# Editing a minibinder against a bacterial DNA-binding protein

The starting design was a helical minibinder of 94 residues that rested its third and fourth helices on the target, a DNA-binding protein from Pseudomonadota. Nothing here was measured: the structures were computed, and every statement about binding was inferred from them.

Target sequence: MKTVLFEVASLEKVMERTKAALRAGKPDKYAHVSFDSAAHMARIMTPLRWGIVEAMTGAGPLGVRELARRLGRDVSAVHADCAALVTSGVIDRTPEGKYLFPFDHVKVQFDLHARAA

Starting design: DEEEEEIFLINDPDLRLVNEIYQEVMDLLKKISDKSSDSEKDDGELAAAFLTEAYRVFFEYLLEAKDDEEEQKEIIKQFLRFLREIREWLNEAQ

Predicted starting complex, target first:
């Protein structure tokens, strides 16, 4: 079972997490996709793009036409969303030109903190 | 915007150094993982994934700072310090 964690973390937090994982020798068993804010995550992960990730979870590599067929969506629109997801590091593109999300489970977890009173 | 990356050039000496040390660190992680027991190889792969994600987030920060060269330089300096610290630890682990 391969799990990815979508989270909100600054570059500083991501660097600290990486150092901690390397020092401990037993990091959490999740891969990460980090966004610098919840707004940034929401901007990248639109409802339609979540639909793409859901369809790709556990599915292995998929071509854009097959993915569009599974989603009932226009091929050109799905292609544009996949390209944006590749640029954001959410999904991969294979050497054969297919798209891949190599995870079986997705967790989304972040904290929002109240301002100091 | 087709010009988003022009301010931040691949030829910047400190950015080239980031790319070189990043690759060196990834190679060190691979060597350590290859010499580890089979039960420890998954930990090595996860450590490499953590570093890969940090590298990706670093470039996102650089892109968002495309109009501010001084901010870009500070981001590069911070990431260089981070990579050098990791390289030192991994060299000691060999």
């Amino acid at each position: 079972m391969k799990t990815v964690l979508f989270e909100v973390a600054s570059l500083e937090k991501v660097m600290e997490r990486t150092k901690a994982a390397l020092r401990a020798g037993k990091p959490d068993k999740y891969a990460h996709v980090s966004f610098d804010s919840a707004a940034h995550m929401a901007r990248i992960m639109t409802p339609l793009r979540w639909g793409i990730v859901e369809a790709m979870t556990g599915a292995g590599p998929l071509g854009v036409r097959e993915l569009a067929r599974r989603l009932g969506r226009d091929v050109s629109a799905v292609h544009a969303d996949c390209a944006a997801l590749v640029t954001s590091g959410v999904i991969d593109r294979t050497p054969e030109g297919k798209y891949l999300f190599p995870f079986d489970h997705v967790k989304v977890q972040f904290d929002l903190h109240a301002r100091a009173a | 915007d087709e010009e988003e990356e022009e301010i931040f050039l691949i030829n910047d000496p400190d950015l080239r150094l980031v790319n070189e040390i990043y690759q060196e660190v990834m190679d060190l992680l691979k060597k350590i993982s290859d010499k580890s027991s089979d039960s420890e190889k998954d930990d090595g792969e996860l450590a490499a994934a953590f570093l890969t994600e940090a590298y990706r987030v670093f470039f996102e920060y650089l892109l968002e700072a495309k109009d501010d060269e001084e901010e870009q330089k500070e981001i590069i300096k911070q990431f260089l310090r981070f990579l050098r610290e990791i390289r030192e630890w991994l060299n000691e682990a060999q």

Binder helix 3 made most of the contacts. Near one end, L46 lay on the target's loop residue P27. In the middle, F50 covered target T18, A21 and H32, while E53 hydrogen-bonded to the strand backbone at S34. Farther along, V57, F58 and Y61 gathered around target L11. Helix 4 laid F79, F82, I86 and W89 along the target's helical stretch from L11 to R23, with E85 forming a salt bridge to K19.

Each candidate was made from the best design so far, called the parent sequence, and compared with it.

## Strand, loop and helix contacts

The first candidate carried E53Q in helix 3, and its predicted binding was about the same as that of the parent sequence. The glutamate had rested on target V33 and bonded to the S34 backbone. Glutamine kept that bond, added one to the G89 backbone and leaned on H32 instead. An uncharged amide suits backbone hydrogen bonding, but the rearrangement brought no clear benefit, and the edit was not kept.

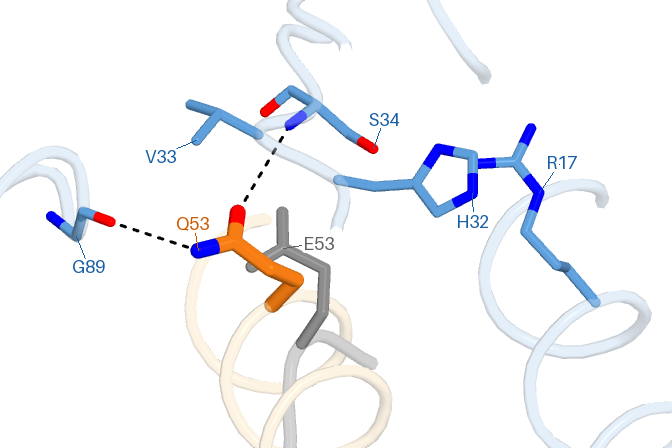
E53Q beside target H32, V33, S34 and G89, with the old side chain in gray, the new one in orange and target residues in blue. In every panel, a dashed line is a polar contact in that particular model; the description keeps to bonds found in a majority of the models.

A49N, one turn earlier in helix 3, also left predicted binding essentially unchanged. Alanine had made no lasting contact with the target, and asparagine only grazed A31. Nearby, binder L46 reached A31 and E45 paired with target K2, but these additions were not enough to displace the parent sequence.

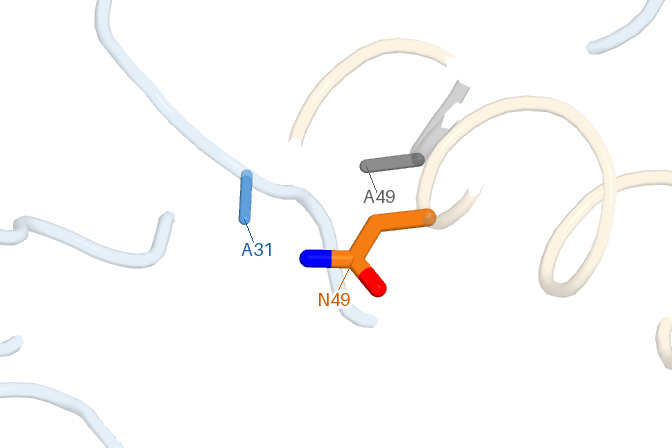
A49N next to target A31.

With I75N in helix 4, predicted binding held level. Isoleucine had just brushed target L11, and asparagine sat more closely against it. Binder Y61 gained hydrogen bonds to the backbone of target A9 and F35, while E53 and R56 lost theirs to S34. The gains and losses may have offset each other, and I75 stayed.

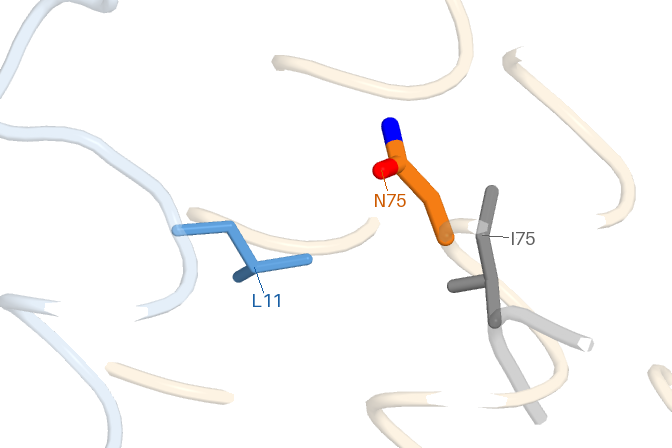
I75N next to target L11.

E85Q, farther along helix 4, made predicted binding far weaker. The edit removed the charge that had paired with target K19 while preserving the side chain's approximate shape. The candidate could not be placed on the target with confidence, so there were no reliable new contacts to show whether the lost salt bridge was the cause. It was discarded.

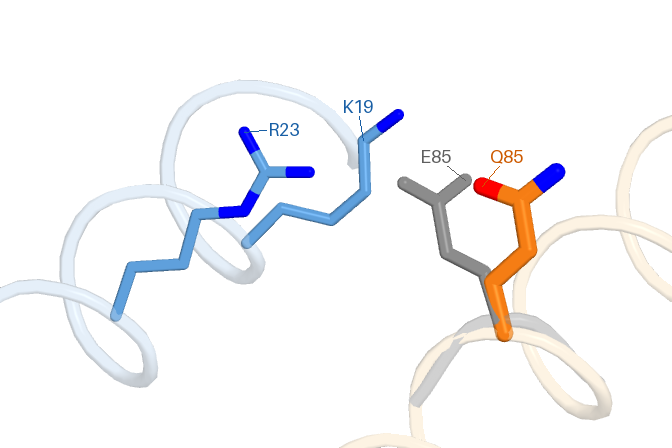
E85Q near target K19 and R23, with the variant laid onto the earlier design's pose.

L46Y in helix 3 made little difference to predicted binding. Tyrosine rested on target P27 as leucine had, and binder R56 picked up a contact with G89. Aromatic rings often stack well on proline, but this larger side chain found no additional partner. The starting design remained the parent sequence.

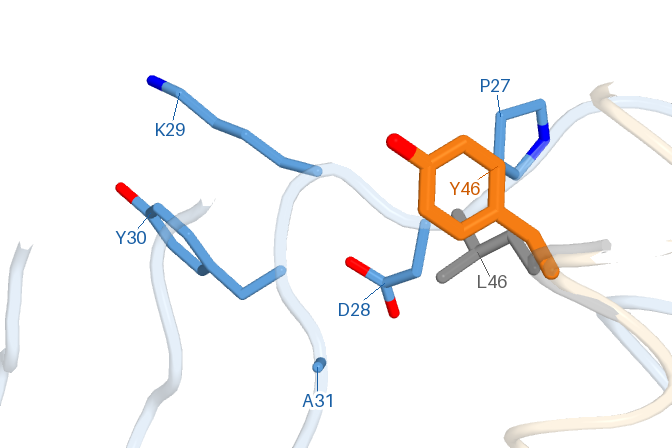
L46Y beside the target's P27, D28, K29, Y30 and A31.

## Along the face of helix 3

The next candidate combined A47L, A49N and E64K, and predicted binding was stronger. Alanine 47 had touched only target L22, whereas leucine spread across A21, L22 and P27, a nonpolar surface suited to it. N49 now settled on A31 and hydrogen-bonded to the H32 backbone. At position 64, a glutamate close to the like-charged target D36 gave way to a lysine that formed a salt bridge with it.

Better packing, a backbone bond and relief of repulsion were all plausible contributors. A49N alone had been neutral, and the other edits were not tested separately, so none could take the credit. All three entered the parent sequence.

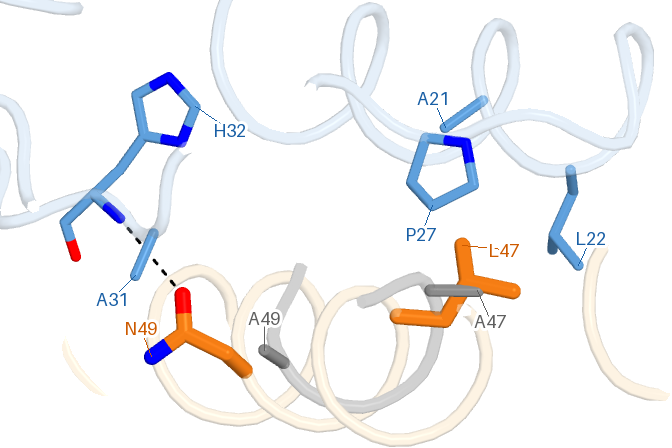
A47L and A49N against target A21, L22, P27, A31 and H32.

F50S, V57L and Q94N together strengthened predicted binding again. The binder's F50 had covered target R17, T18, A21, P27 and H32. Serine gave up most of that surface but stayed against T18 and hydrogen-bonded to it, a natural pairing for a small hydroxyl side chain. Valine 57 had reached only L11, while the longer leucine also met V14, S34, F35 and D36. Position 94, at the binder's tip, had no stable target contact before or after.

Removing the bulky ring may have let helix 3 seat differently as leucine filled the space near L11, though the effects could not be separated. This candidate became the parent sequence.

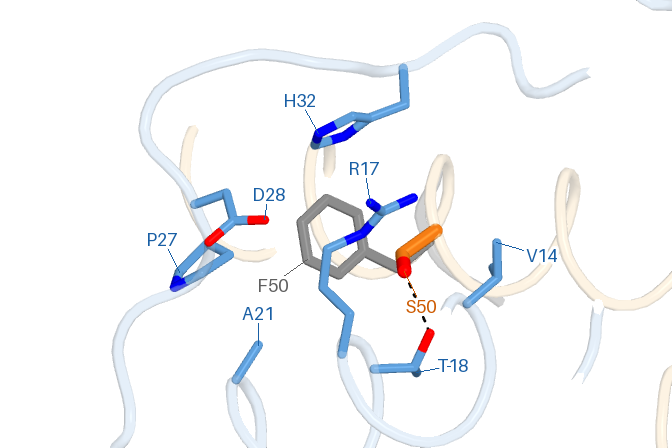
F50S among target V14, R17, T18, A21, P27 and H32.

## Polar contacts and the surface around target L11

E85L in helix 4 produced no appreciable change in predicted binding. The salt bridge to target K19 became a packing contact, which lysine's long hydrocarbon stem can support, and binder L90 reached L22. The bridge was therefore dispensable in this background, and charge loss alone was an unconvincing explanation for the earlier E85Q result. The parent sequence retained its glutamate.

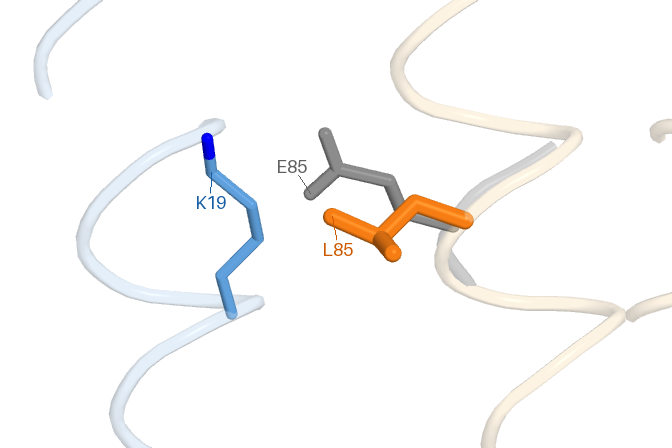
E85L against target K19.

E53Q was then tried in the current parent sequence, and this time predicted binding was stronger. Both glutamate and glutamine lay on target H32 and V33 and bonded to the S34 backbone. Elsewhere, binder R56 gained a contact with G89 and L46 lost one with Y30.

These small shifts did not explain the gain. One possibility was that a neutral amide cost less to bury against the strand once its neighbors had changed. The edit was carried forward, showing that a substitution with no effect in one background could matter in another.

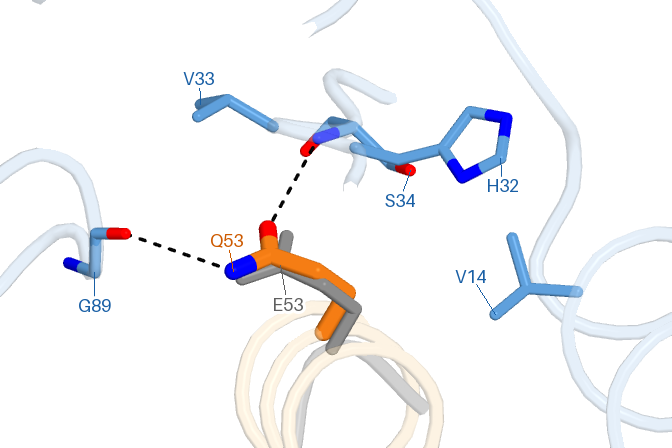
E53Q beside target V14, H32, V33, S34 and G89.

A candidate with L46I, R56K and L57D, all in helix 3, had far weaker predicted binding. Isoleucine 46 kept target P27 but lost A31. Lysine 56 bonded to the S88 backbone in place of arginine's packing on S88 and G89. Aspartate 57 only skimmed L11, V14 and S34, where leucine had fitted closely and also reached F35 and D36. Binder Q53 lost its bond to S34, and F58 came away from L11.

L57D was the likeliest culprit, because it put a short, charged side chain against a largely hydrophobic patch near the acidic D36. It was not tested alone, however. All three edits were dropped.

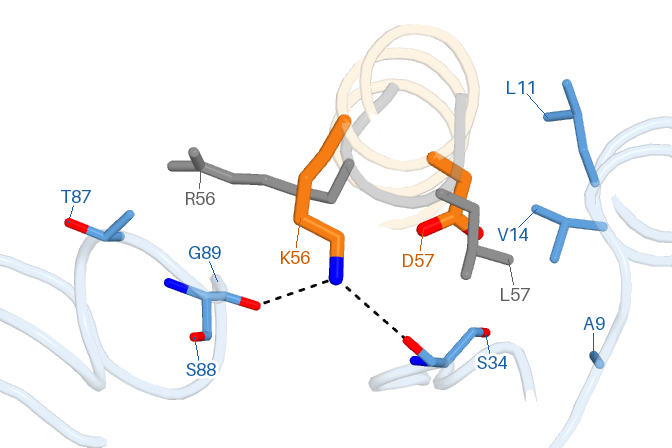
L57D and R56K near target L11, V14, S34, S88 and G89.

## The target's helical face and the interface rim

Combining A54V and F58M in helix 3 with I86Y in helix 4 weakened predicted binding. Alanine 54 had lightly touched target L11 and V14, and valine pressed on V14, M15 and T18. Methionine 58 kept little of phenylalanine's contact with L11. Tyrosine 86 held L22 but traded K19 for T18, while binder L51 lost its own contact with T18.

Added bulk may have crowded the area around T18, or the loss of the ring at L11 may have mattered more. The parent sequence stood.

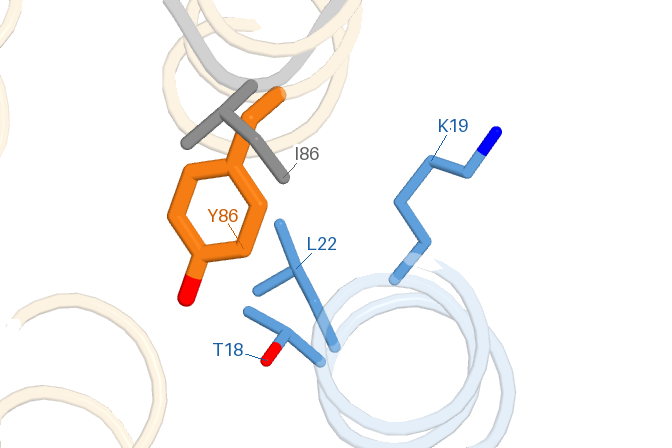
I86Y against target T18, K19 and L22.

For L29A, D43F and L46I, predicted binding was comparable to that of the parent sequence. Position 29, in helix 2, stayed clear of the target. Phenylalanine 43 extended aspartate's P27 contact to L22, G25 and K26, and isoleucine 46 added D28 to P27 and A31. Meanwhile, binder S50 lost its hydrogen bond to T18 and L51 lost its packing there. More coverage of the loop may have come at the expense of the center, and the edits were set aside.

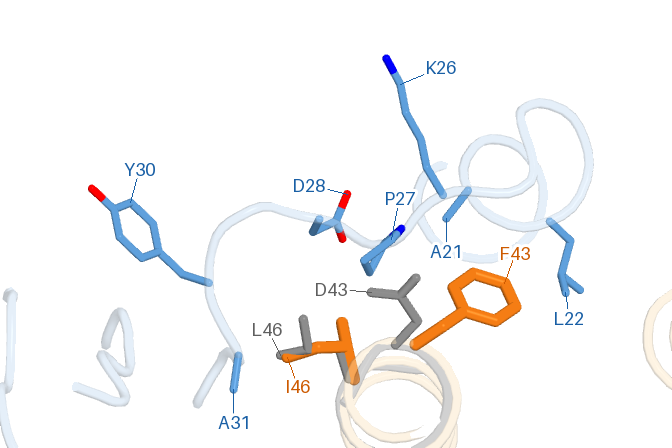
L46I and D43F around target L22, K26, P27, D28 and A31.

Predicted binding also stayed about even with L46I, R56V and W89F. Isoleucine 46 held target P27 without A31, valine 56 held S88 without G89, and phenylalanine 89 covered L22 and R23 just as tryptophan had. These positions apparently tolerated some trimming, which added to the suspicion that L57D had driven the earlier large loss. None of the edits was adopted.

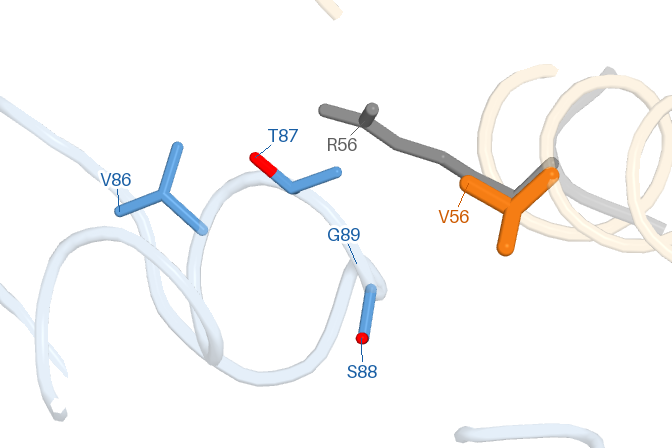
R56V near target V86, T87, S88 and G89.

T52K in helix 3 neither strengthened nor weakened predicted binding noticeably. Threonine had no regular target partner, while lysine reached D92 and formed a salt bridge. Binder Y61 lost its packing on S10, and K64 its packing on D36. Salt bridges at an interface's edge compete with water, which may explain why this one added so little. T52 remained.

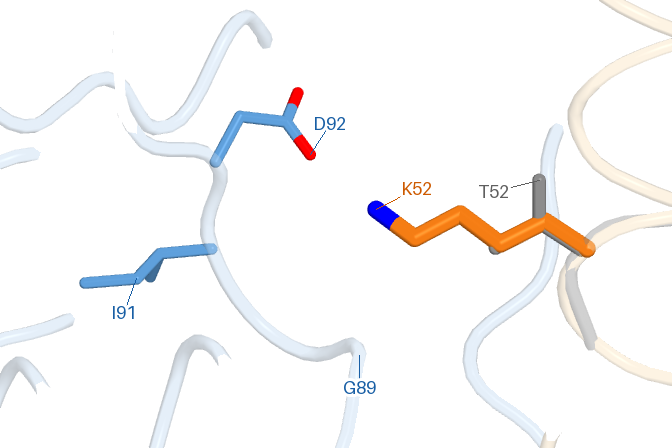
T52K near target G89, I91 and D92.

I86V in helix 4 left predicted binding much as it was. Shorter by one carbon, valine lost target K19 but kept L22, and binder S50, Y61 and K64 each shed some packing. Contact with L22 from a modest aliphatic side chain seemed sufficient here. The parent sequence was unchanged.

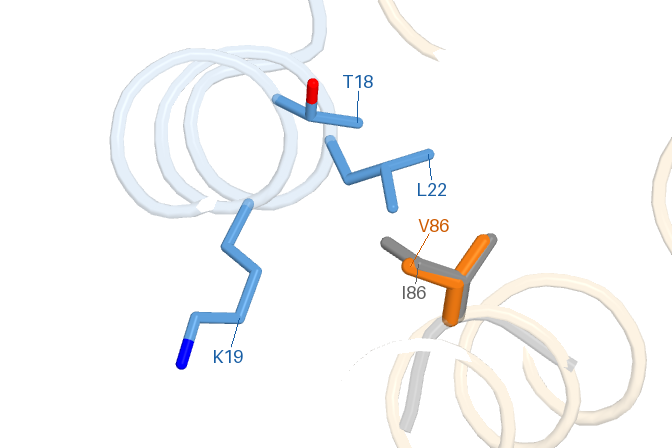
I86V beside target T18, K19 and L22.

L46I, F82V and E85L together gave weaker predicted binding. Isoleucine 46 stayed on target P27 and exchanged A31 for Y30. In helix 4, valine 82 kept M15 and K19 but could not reach T18 as phenylalanine had. Leucine 85 gave up salt bridges to K19 and R23 and scarcely met K19, which binder I86 also lost.

E85L had been tolerated alone in an earlier parent sequence, and L46I had appeared in neutral candidates. That pointed toward F82V, or toward the combined thinning of contacts around K19, without isolating either. The candidate was not kept.

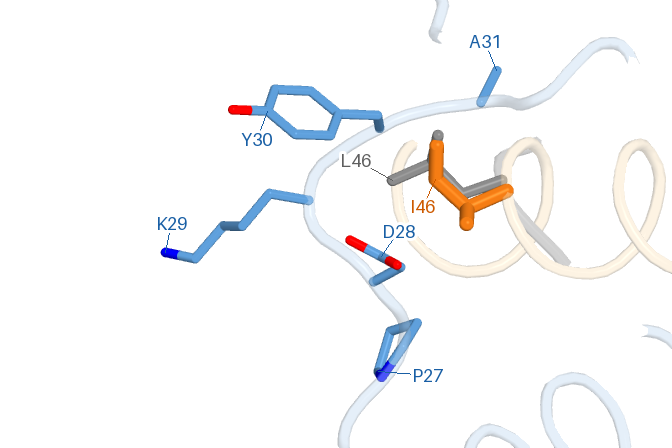
L46I beside target P27, D28, K29, Y30 and A31.

## The resulting interface

The best design overall came from the second E53Q candidate and carried A47L, A49N, F50S, E53Q, V57L, E64K and Q94N. Its predicted binding was far stronger than that of the starting design, and its interface was modelled with confidence.

Final design: DEEEEEIFLINDPDLRLVNEIYQEVMDLLKKISDKSSDSEKDDGELLANSLTQAYRLFFEYLLKAKDDEEEQKEIIKQFLRFLREIREWLNEAN

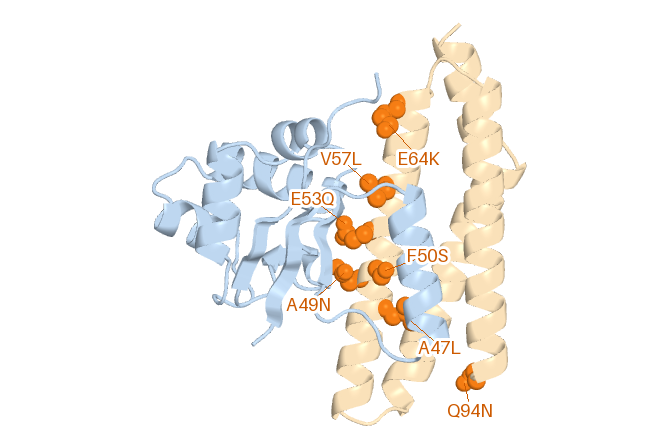
The whole final complex, with the target in pale blue, the binder in pale orange and side chains that differ from the start as orange spheres.

The predictions favored a hydrophobic core on the target's L11, V14, M15 and T18, supplied by binder L57, F58, Y61, F79 and F82. Along the target strand they favored neutral amides at binder positions 49 and 53, bonded to the backbone of H32 and S34. A small hydroxyl at 50 facing T18 and a positive charge at 64 facing D36 belonged to the favored combinations, although neither was tested alone. So did L47, whose contacts were no longer evident in the final model.

Toward the rim, the predictions accepted several nonpolar side chains at 46, isoleucine or valine at 86, and either tryptophan or phenylalanine at 89. Position 85 accommodated glutamate or leucine against target K19, whereas glutamine fared very poorly in the starting background. Extra loop coverage and a salt bridge to D92 brought no predicted gain. The changes to avoid, inferred from candidates with several edits, were a negative charge at 57, loss of the aromatic rings at 58 or 82, and added bulk at 54 and 86 around the target's T18.